Minibinder variants against 2-C-methyl-D-erythritol 2,4-cyclodiphosphate synthase

The target was 2-C-methyl-D-erythritol 2,4-cyclodiphosphate synthase: MRTDDFKYIYRVGLGTDIHALAKGNRLMLGGVFVEHHSGPIAHSDGDVIIHAVIDAILGATGMGDIGEVFPDDDPEFEDMDSGVMLSNVTRRIEEDRWEVVNLDVTVKVQAPRLKEYKPQMKRSLASLLGMDFAAVNVKAKTNEGLDAVGHEEAVEALAVVLLRQRQRRTL

The starting minibinder was: LIAALLRIAITLFDRAAMYLREVAKELRKGREEGDRASEEERERRRRFIRRDLRRAASAARWATRFYEEYRERRRAQ

Here is the predicted structure of the unmutated complex.
Amino acid sequence: MRTDDFKYIYRVGLGTDIHALAKGNRLMLGGVFVEHHSGPIAHSDGDVIIHAVIDAILGATGMGDIGEVFPDDDPEFEDMDSGVMLSNVTRRIEEDRWEVVNLDVTVKVQAPRLKEYKPQMKRSLASLLGMDFAAVNVKAKTNEGLDAVGHEEAVEALAVVLLRQRQRRTL
Amino acid sequence: LIAALLRIAITLFDRAAMYLREVAKELRKGREEGDRASEEERERRRRFIRRDLRRAASAARWATRFYEEYRERRRAQ
């Protein structure tokens, strides 16, 4: 079968998320618990990486907002983990023949150093998205001591995704 | 698509297990602290444990749904 019998639409999405940090809260990033004395202030698990990824996918696909995807009045979404949220998003975009081509993540956190955690973060994200490990990249930056992130008061993530959609046959 | 359903289910079961391991860690810390922990510290620990248990249950419940959908689609093939 020739591949040019399939037509793809390509879409780019950008997502961001930021949370203030508090001492004693647990730090989860990209689906990985990171050992640290502070973590995000949130009623969710506060995983800025996964939230930025969801944000990017919703933007690329035009799926509306999180409230439309995860209605507040559905008890099945109570206490939903960010990985469960992303898995649901992955399932829903696959229903519409979307697939994630690649993902590029930047996480900004002044401390701790994330080098040792990056491979596990990449594996977690790739698994939740049904992607090859090689198509996921995670970059970690300090903020050079500048602003809320640089003063260890916040953690921030940015995500860029390329999605493609296989077109339905109309003939 | 079918393969993606199975991968999602496995990942969510792994996340449920992750939360349960965190509960075990917290229980061990509480045992090590014993009577030295303040009432506030003990109550905060109980809240963390309860949240992790709820998240583990939620992750397992969603993992089960994805697995059963995988089974249904595989039967239809």
């Amino acid at each position: 079968m020739r591949t040019d019998d399939f037509k793809y639409i390509y879409r780019v999405g950008l997502g961001t998320d930021i949370h203030a940090l508090a001492k004693g809260n647990r730090l989860m990033l990209g689906g990985v618990f990171v050992e640290h004395h502070s973590g995000p202030i949130a009623h969710s698990d506060g995983d800025v990486i996964i939230h930025a990824v969801i944000d990017a996918i919703l933007g690329a696909t035009g799926m509306g907002d999180i409230g439309e995807v995860f209605p507040d009045d559905d008890p099945e979404f109570e206490d939903m983990d960010s990985g469960v949220m992303l898995s649901n998003v992955t399932r829903r975009i696959e229903e519409d023949r979307w697939e994630v081509v690649n993902l590029d993540v930047t996480v900004k956190v002044q401390a701790p150093r994330l080098k040792e955690y990056k491979p596990q973060m990449k594996r977690s994200l790739a698994s939740l998205l049904g992607m090859d490990f090689a198509a996921v990249n995670v970059k970690a930056k300090t903020n050079e001591g500048l602003d809320a992130v640089g003063h260890e008061e916040a953690v921030e993530a940015l995500a860029v995704v390329l999605l493609r959609q296989r077109q339905r046959r109309t003939l | 698509l079918i393969a993606a359903l199975l991968r999602i289910a496995i990942t969510l079961f792994d996340r449920a297990a992750m939360y349960l391991r965190e509960v075990a860690k917290e229980l061990r810390k509480g045992r090590e602290e014993g009577d030295r922990a303040s009432e506030e510290e003990r109550e905060r620990r109980r809240r963390f444990i309860r949240r992790d248990l709820r998240r583990a249950a939620s992750a397992a419940r969603w993992a089960t749904r994805f697995y059963e959908e995988y089974r249904e689609r595989r039967r239809a093939q």

All structures and outcomes here were predicted by a model, and binding was never measured.

The first variant carried R73E in the binder's second helix, where the arginine had sat near the positive charge of target R91. It scored above the starting design and became the parent. E73 made no lasting contact, but binder L1 and I8 now packed against target R91 and binder A4 against target E94, while binder F66 left target S87. Relief of charge repulsion probably explained the gain.

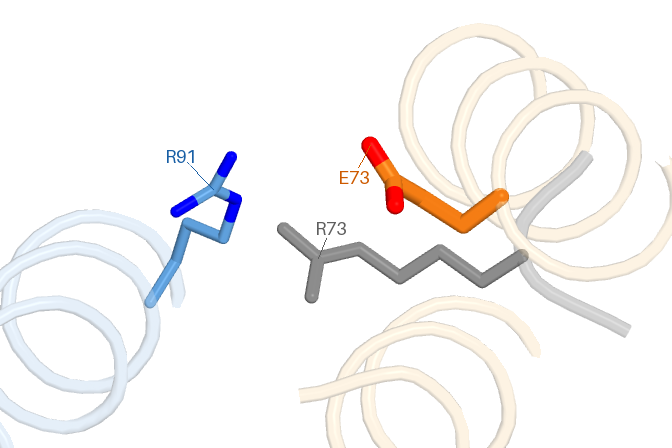
R73E beside target R91, with the old side chain in gray, the new one in orange and the target in blue. Only one of the repeated predictions is pictured each time, with dashes for its possible hydrogen bonds; the text goes by what most predictions agree on, which may be fewer bonds.

In the first helix, R7Y replaced an arginine that hydrogen-bonded to the backbone of target S127 and lay against target G130. This variant scored below the parent. The tyrosine still reached both residues, but the contacts of binder L1, A4 and I8 with target R91 and E94 disappeared, suggesting that the ring shifted this end of the helix.

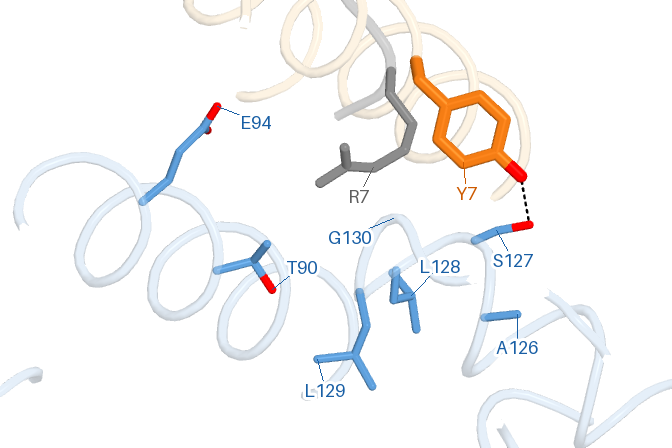
R7Y with target T90, E94 and A126 through G130.

F66L changed a second-helix phenylalanine that rested on target N88 and R91. The result scored below the parent. Leucine retained only R91, and binder L1, A4 and I8 again lost their packing, although binder R7 and R15 gained hydrogen bonds to the target backbone. The broader aromatic ring may have been needed to span this patch.

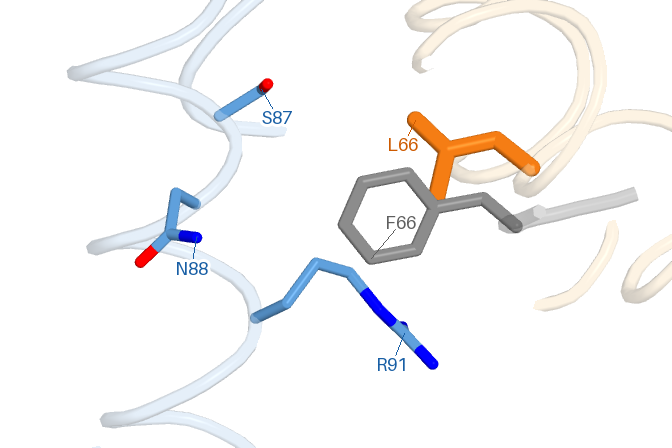
F66L with target S87, N88 and R91.

Near the binder's C-terminus, R74A removed an arginine with no persistent target contact. It scored level with the parent and was not kept. Alanine made no contact either, so the earlier benefit at position 73 seemed to be local, not a general effect of removing positive charge.

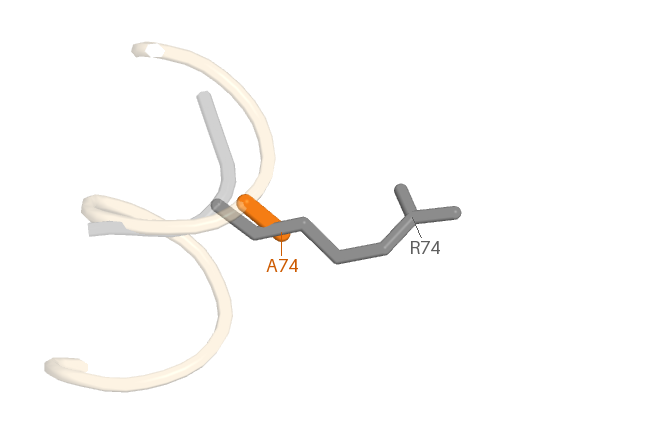
R74A, with no target residue near enough to draw.

F48I altered a second-helix residue that leaned on target R26. The variant scored about the same as the parent, which was retained. Isoleucine packed against the same arginine, suggesting that this contact did not require a ring.

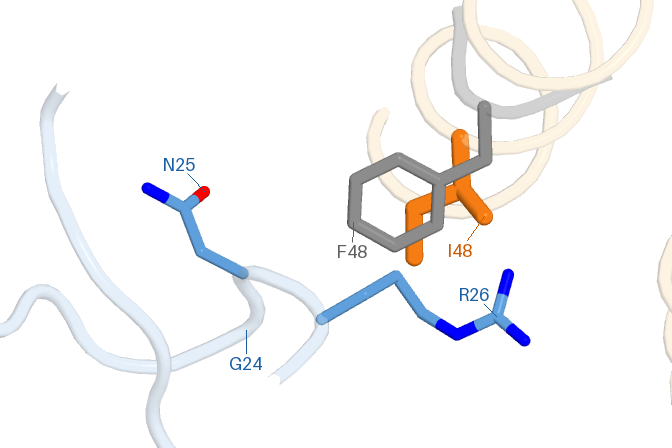
F48I with target G24, N25 and R26.

A59R put arginine in place of a second-helix alanine that only grazed target V84. It scored far below the parent. The model could not place this binder with confidence, so no new contacts could be read. A long, charged side chain probably had no room so close to the target surface.

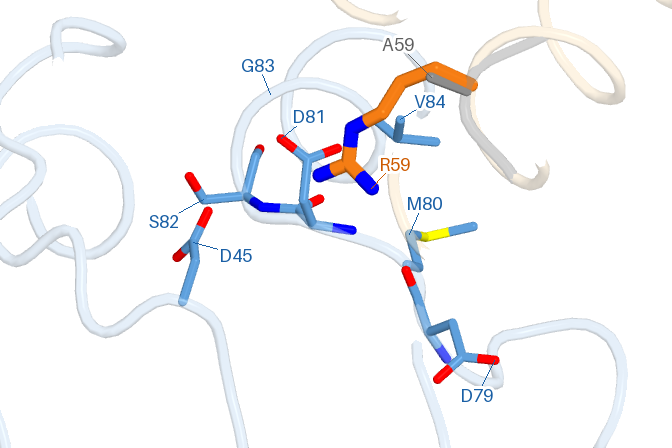
A59R laid onto the parent's pose, with target D45 and D79 through V84.

One turn earlier, R55G removed an arginine that hydrogen-bonded to the backbone of target S44 and packed against target D45 and D81. The variant scored above the parent and took its place. Glycine hardly reached D81, but hydrogen bonds appeared from binder R15 to target S82, from the binder F48 backbone to target R26, and from binder R51 to the target A42 backbone. Binder R54 and S58 stopped packing against target D79. Removing the bulk may have let the neighbors settle better.

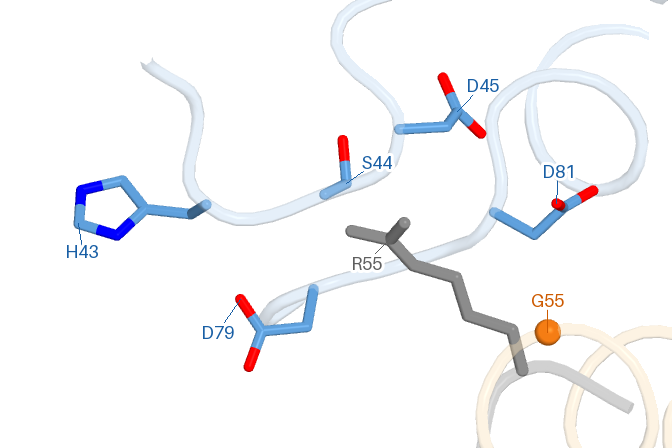
R55G with target H43, S44, D45, D79 and D81.

L5I changed a first-helix leucine that touched target R91. It scored on a par with the parent and was set aside. Isoleucine had no stable contact, and target E94 exchanged its packing with binder A4 for a salt bridge to binder R7. These shifts may have offset each other.

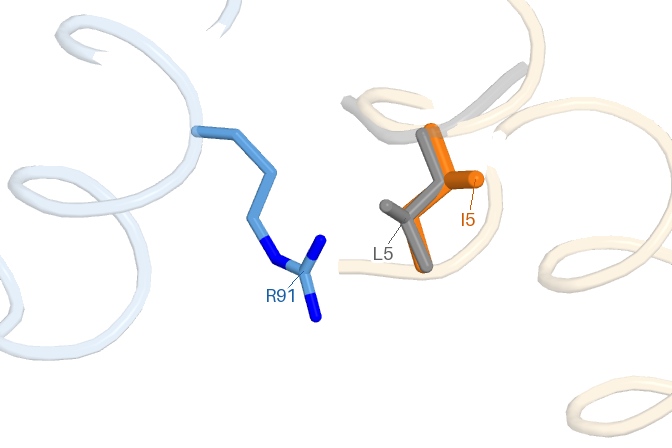
L5I with target R91.

R7M and R15K were made together in the first helix. Binder R7 had lain against target G130, while binder R15 had formed salt bridges with target D45 and D81, a hydrogen bond with S82, and packing with D81 and G83. The pair scored far below the parent. Methionine only brushed target S127. Lysine kept target D81 and bonded to the backbone of G31, but lost D45, S82 and G83, and other first-helix contacts rearranged. Its single amino group probably could not sustain arginine's network, though neither mutation was tested alone.

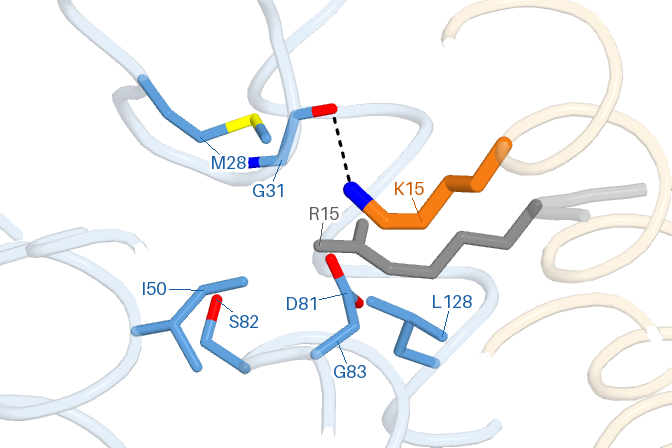
R15K with nearby target residues, including M28, G31, D81, S82 and G83.

The next variant combined E26L in the first helix with S58T in the second. Binder E26 had been in marginal contact with target R26, as had binder S58 with target D81 and V84. It scored about even with the parent, and neither mutation was kept. Leucine remained peripheral, while threonine hydrogen-bonded to the backbone of target D79. That gain may have been canceled by the loss of the bonds from binder F48 and R51 to target R26 and A42.

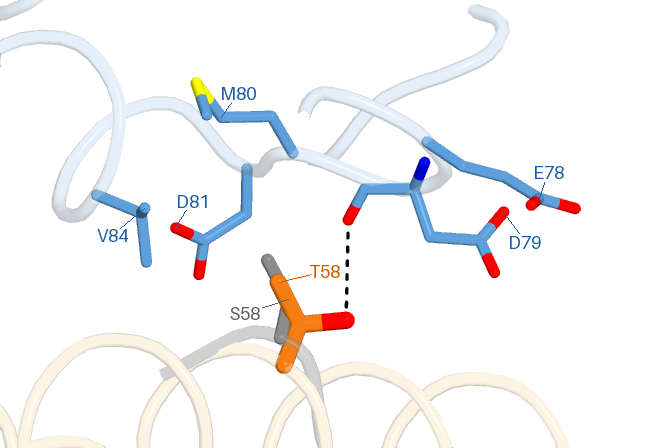
S58T with target E78 through D81 and V84.

R51E and S58Q were paired in the second helix. The arginine had hydrogen-bonded to the backbone of target A42 and S44, and the serine had skimmed target D81 and V84. This variant scored above the parent, and both mutations were carried forward. E51 formed a salt bridge with target R26, and Q58 bonded to the backbone of target D79 and D81. Binder I8 also gained packing with target T90, and binder R47 a hydrogen bond to target N25. Charge pairing and the amide's longer reach could both have helped, but their shares were not separated.

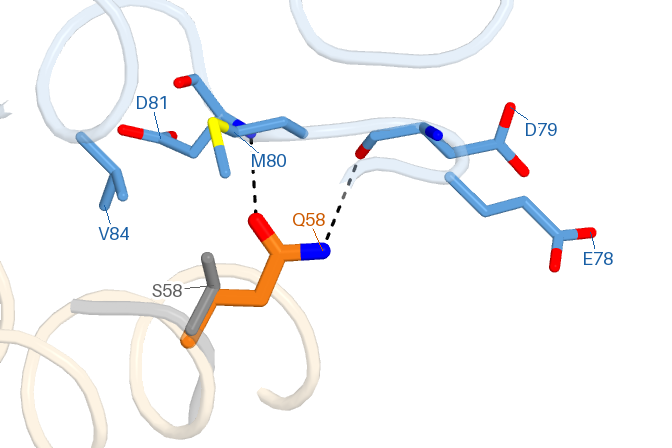
S58Q with target E78 through D81 and V84.

F48W enlarged the binder ring that packed against target R26, at a position whose backbone also hydrogen-bonded to that arginine. It scored much like the parent and was dropped. Tryptophan stayed against R26 and added packing and a hydrogen bond with the backbone of target G24. However, binder R44 left G24 and the salt bridge from binder E51 was lost, apparently an even trade.

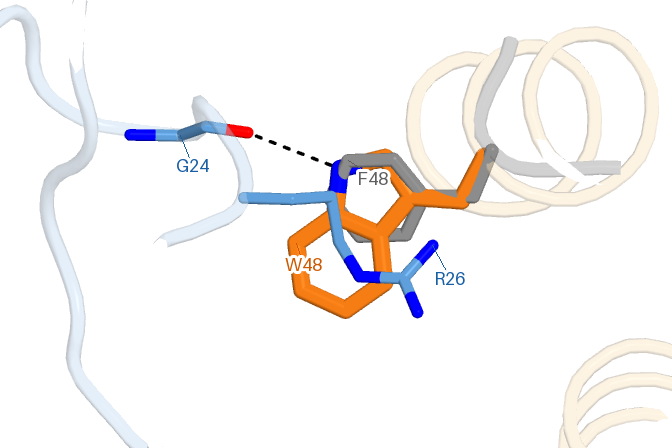
F48W with target G24 and R26.

R44E reversed the charge of a second-helix residue that lay against target G24. The variant scored level with the parent, which stayed in place. Glutamate made only glancing contact with G24, suggesting that packing at this edge contributed little.

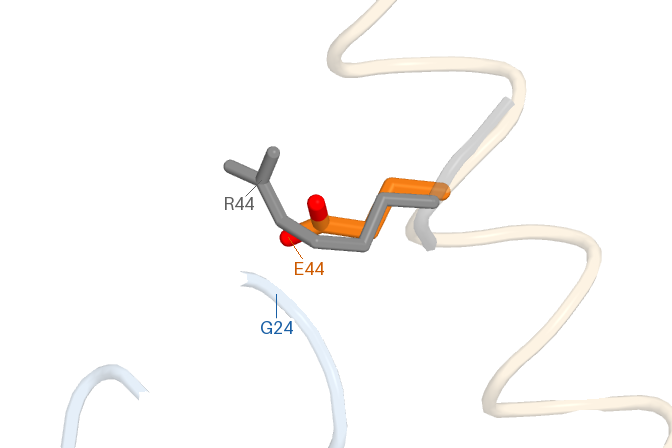
R44E with target G24.

Further along that helix, R54Q replaced an arginine that formed a salt bridge with target D79. It scored about the same as the parent and was not adopted. Glutamine had no regular partner, while binder Q58 gained packing against target D81. The bridge may have been worth little, as is common for exposed ion pairs, or the new packing made up for it.

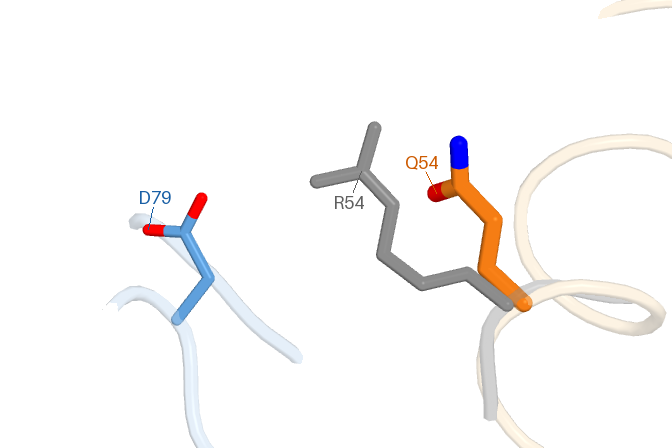
R54Q with target D79.

I8Y and R65Y placed a tyrosine in each helix. Binder I8 had packed against target T90 and R91, and binder R65 had formed a salt bridge with target E76. Together they scored below the parent. Y8 kept the packing and added hydrogen bonds to target E94 and the backbone of T90 and R91, but Y65 found no steady partner. Binder W62 lost target E76, binder A4 lost target E94, and binder R47 lost its bond to target N25. These losses probably outweighed the new bonds, although either mutation could have been responsible.

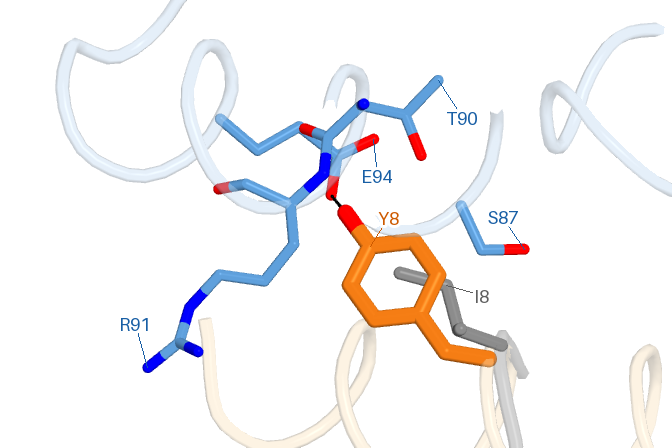
I8Y with target S87, T90, R91 and E94.

The best design carried R51E, R55G, S58Q and R73E. It scored far above the starting design, and its interface was predicted with confidence.

Its sequence was: LIAALLRIAITLFDRAAMYLREVAKELRKGREEGDRASEEERERRRRFIREDLRGAAQAARWATRFYEEYREERRAQ

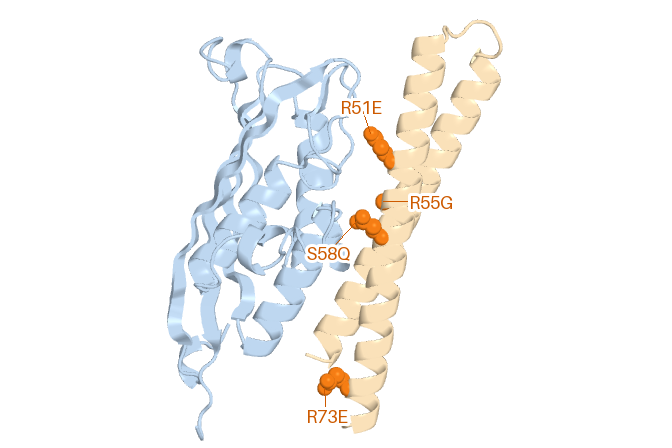
The final complex, with the target in pale blue, the binder in pale orange and the side chains that differ from the start as orange spheres.

Overall, the predictions favored a binder that combined polar contacts to the target's loops with packing along its helices. Binder R15 engaged target D45, D81 and S82, and binder Q58 reached the nearby backbone. Arginine and glutamine were the preferred residues there, as were binder I8, E51 and R65, though all five were judged only through paired mutations. Single mutations favored phenylalanine over leucine at binder position 66 and arginine over tyrosine at 7. Acidic side chains appeared to suit the target's arginines, with binder E51 and D52 facing target R26, binder E69 facing target R91, and binder E73 removing a like charge. Binder Y19 and W62 made broad aromatic contacts but were never varied.

The predictions also favored small residues at binder positions 55 and 59, and tolerated the changes tried at 5, 44, 48, 54 and 74. They argued against arginine at 55, 59 or 73, and against the pairs R7M with R15K and I8Y with R65Y.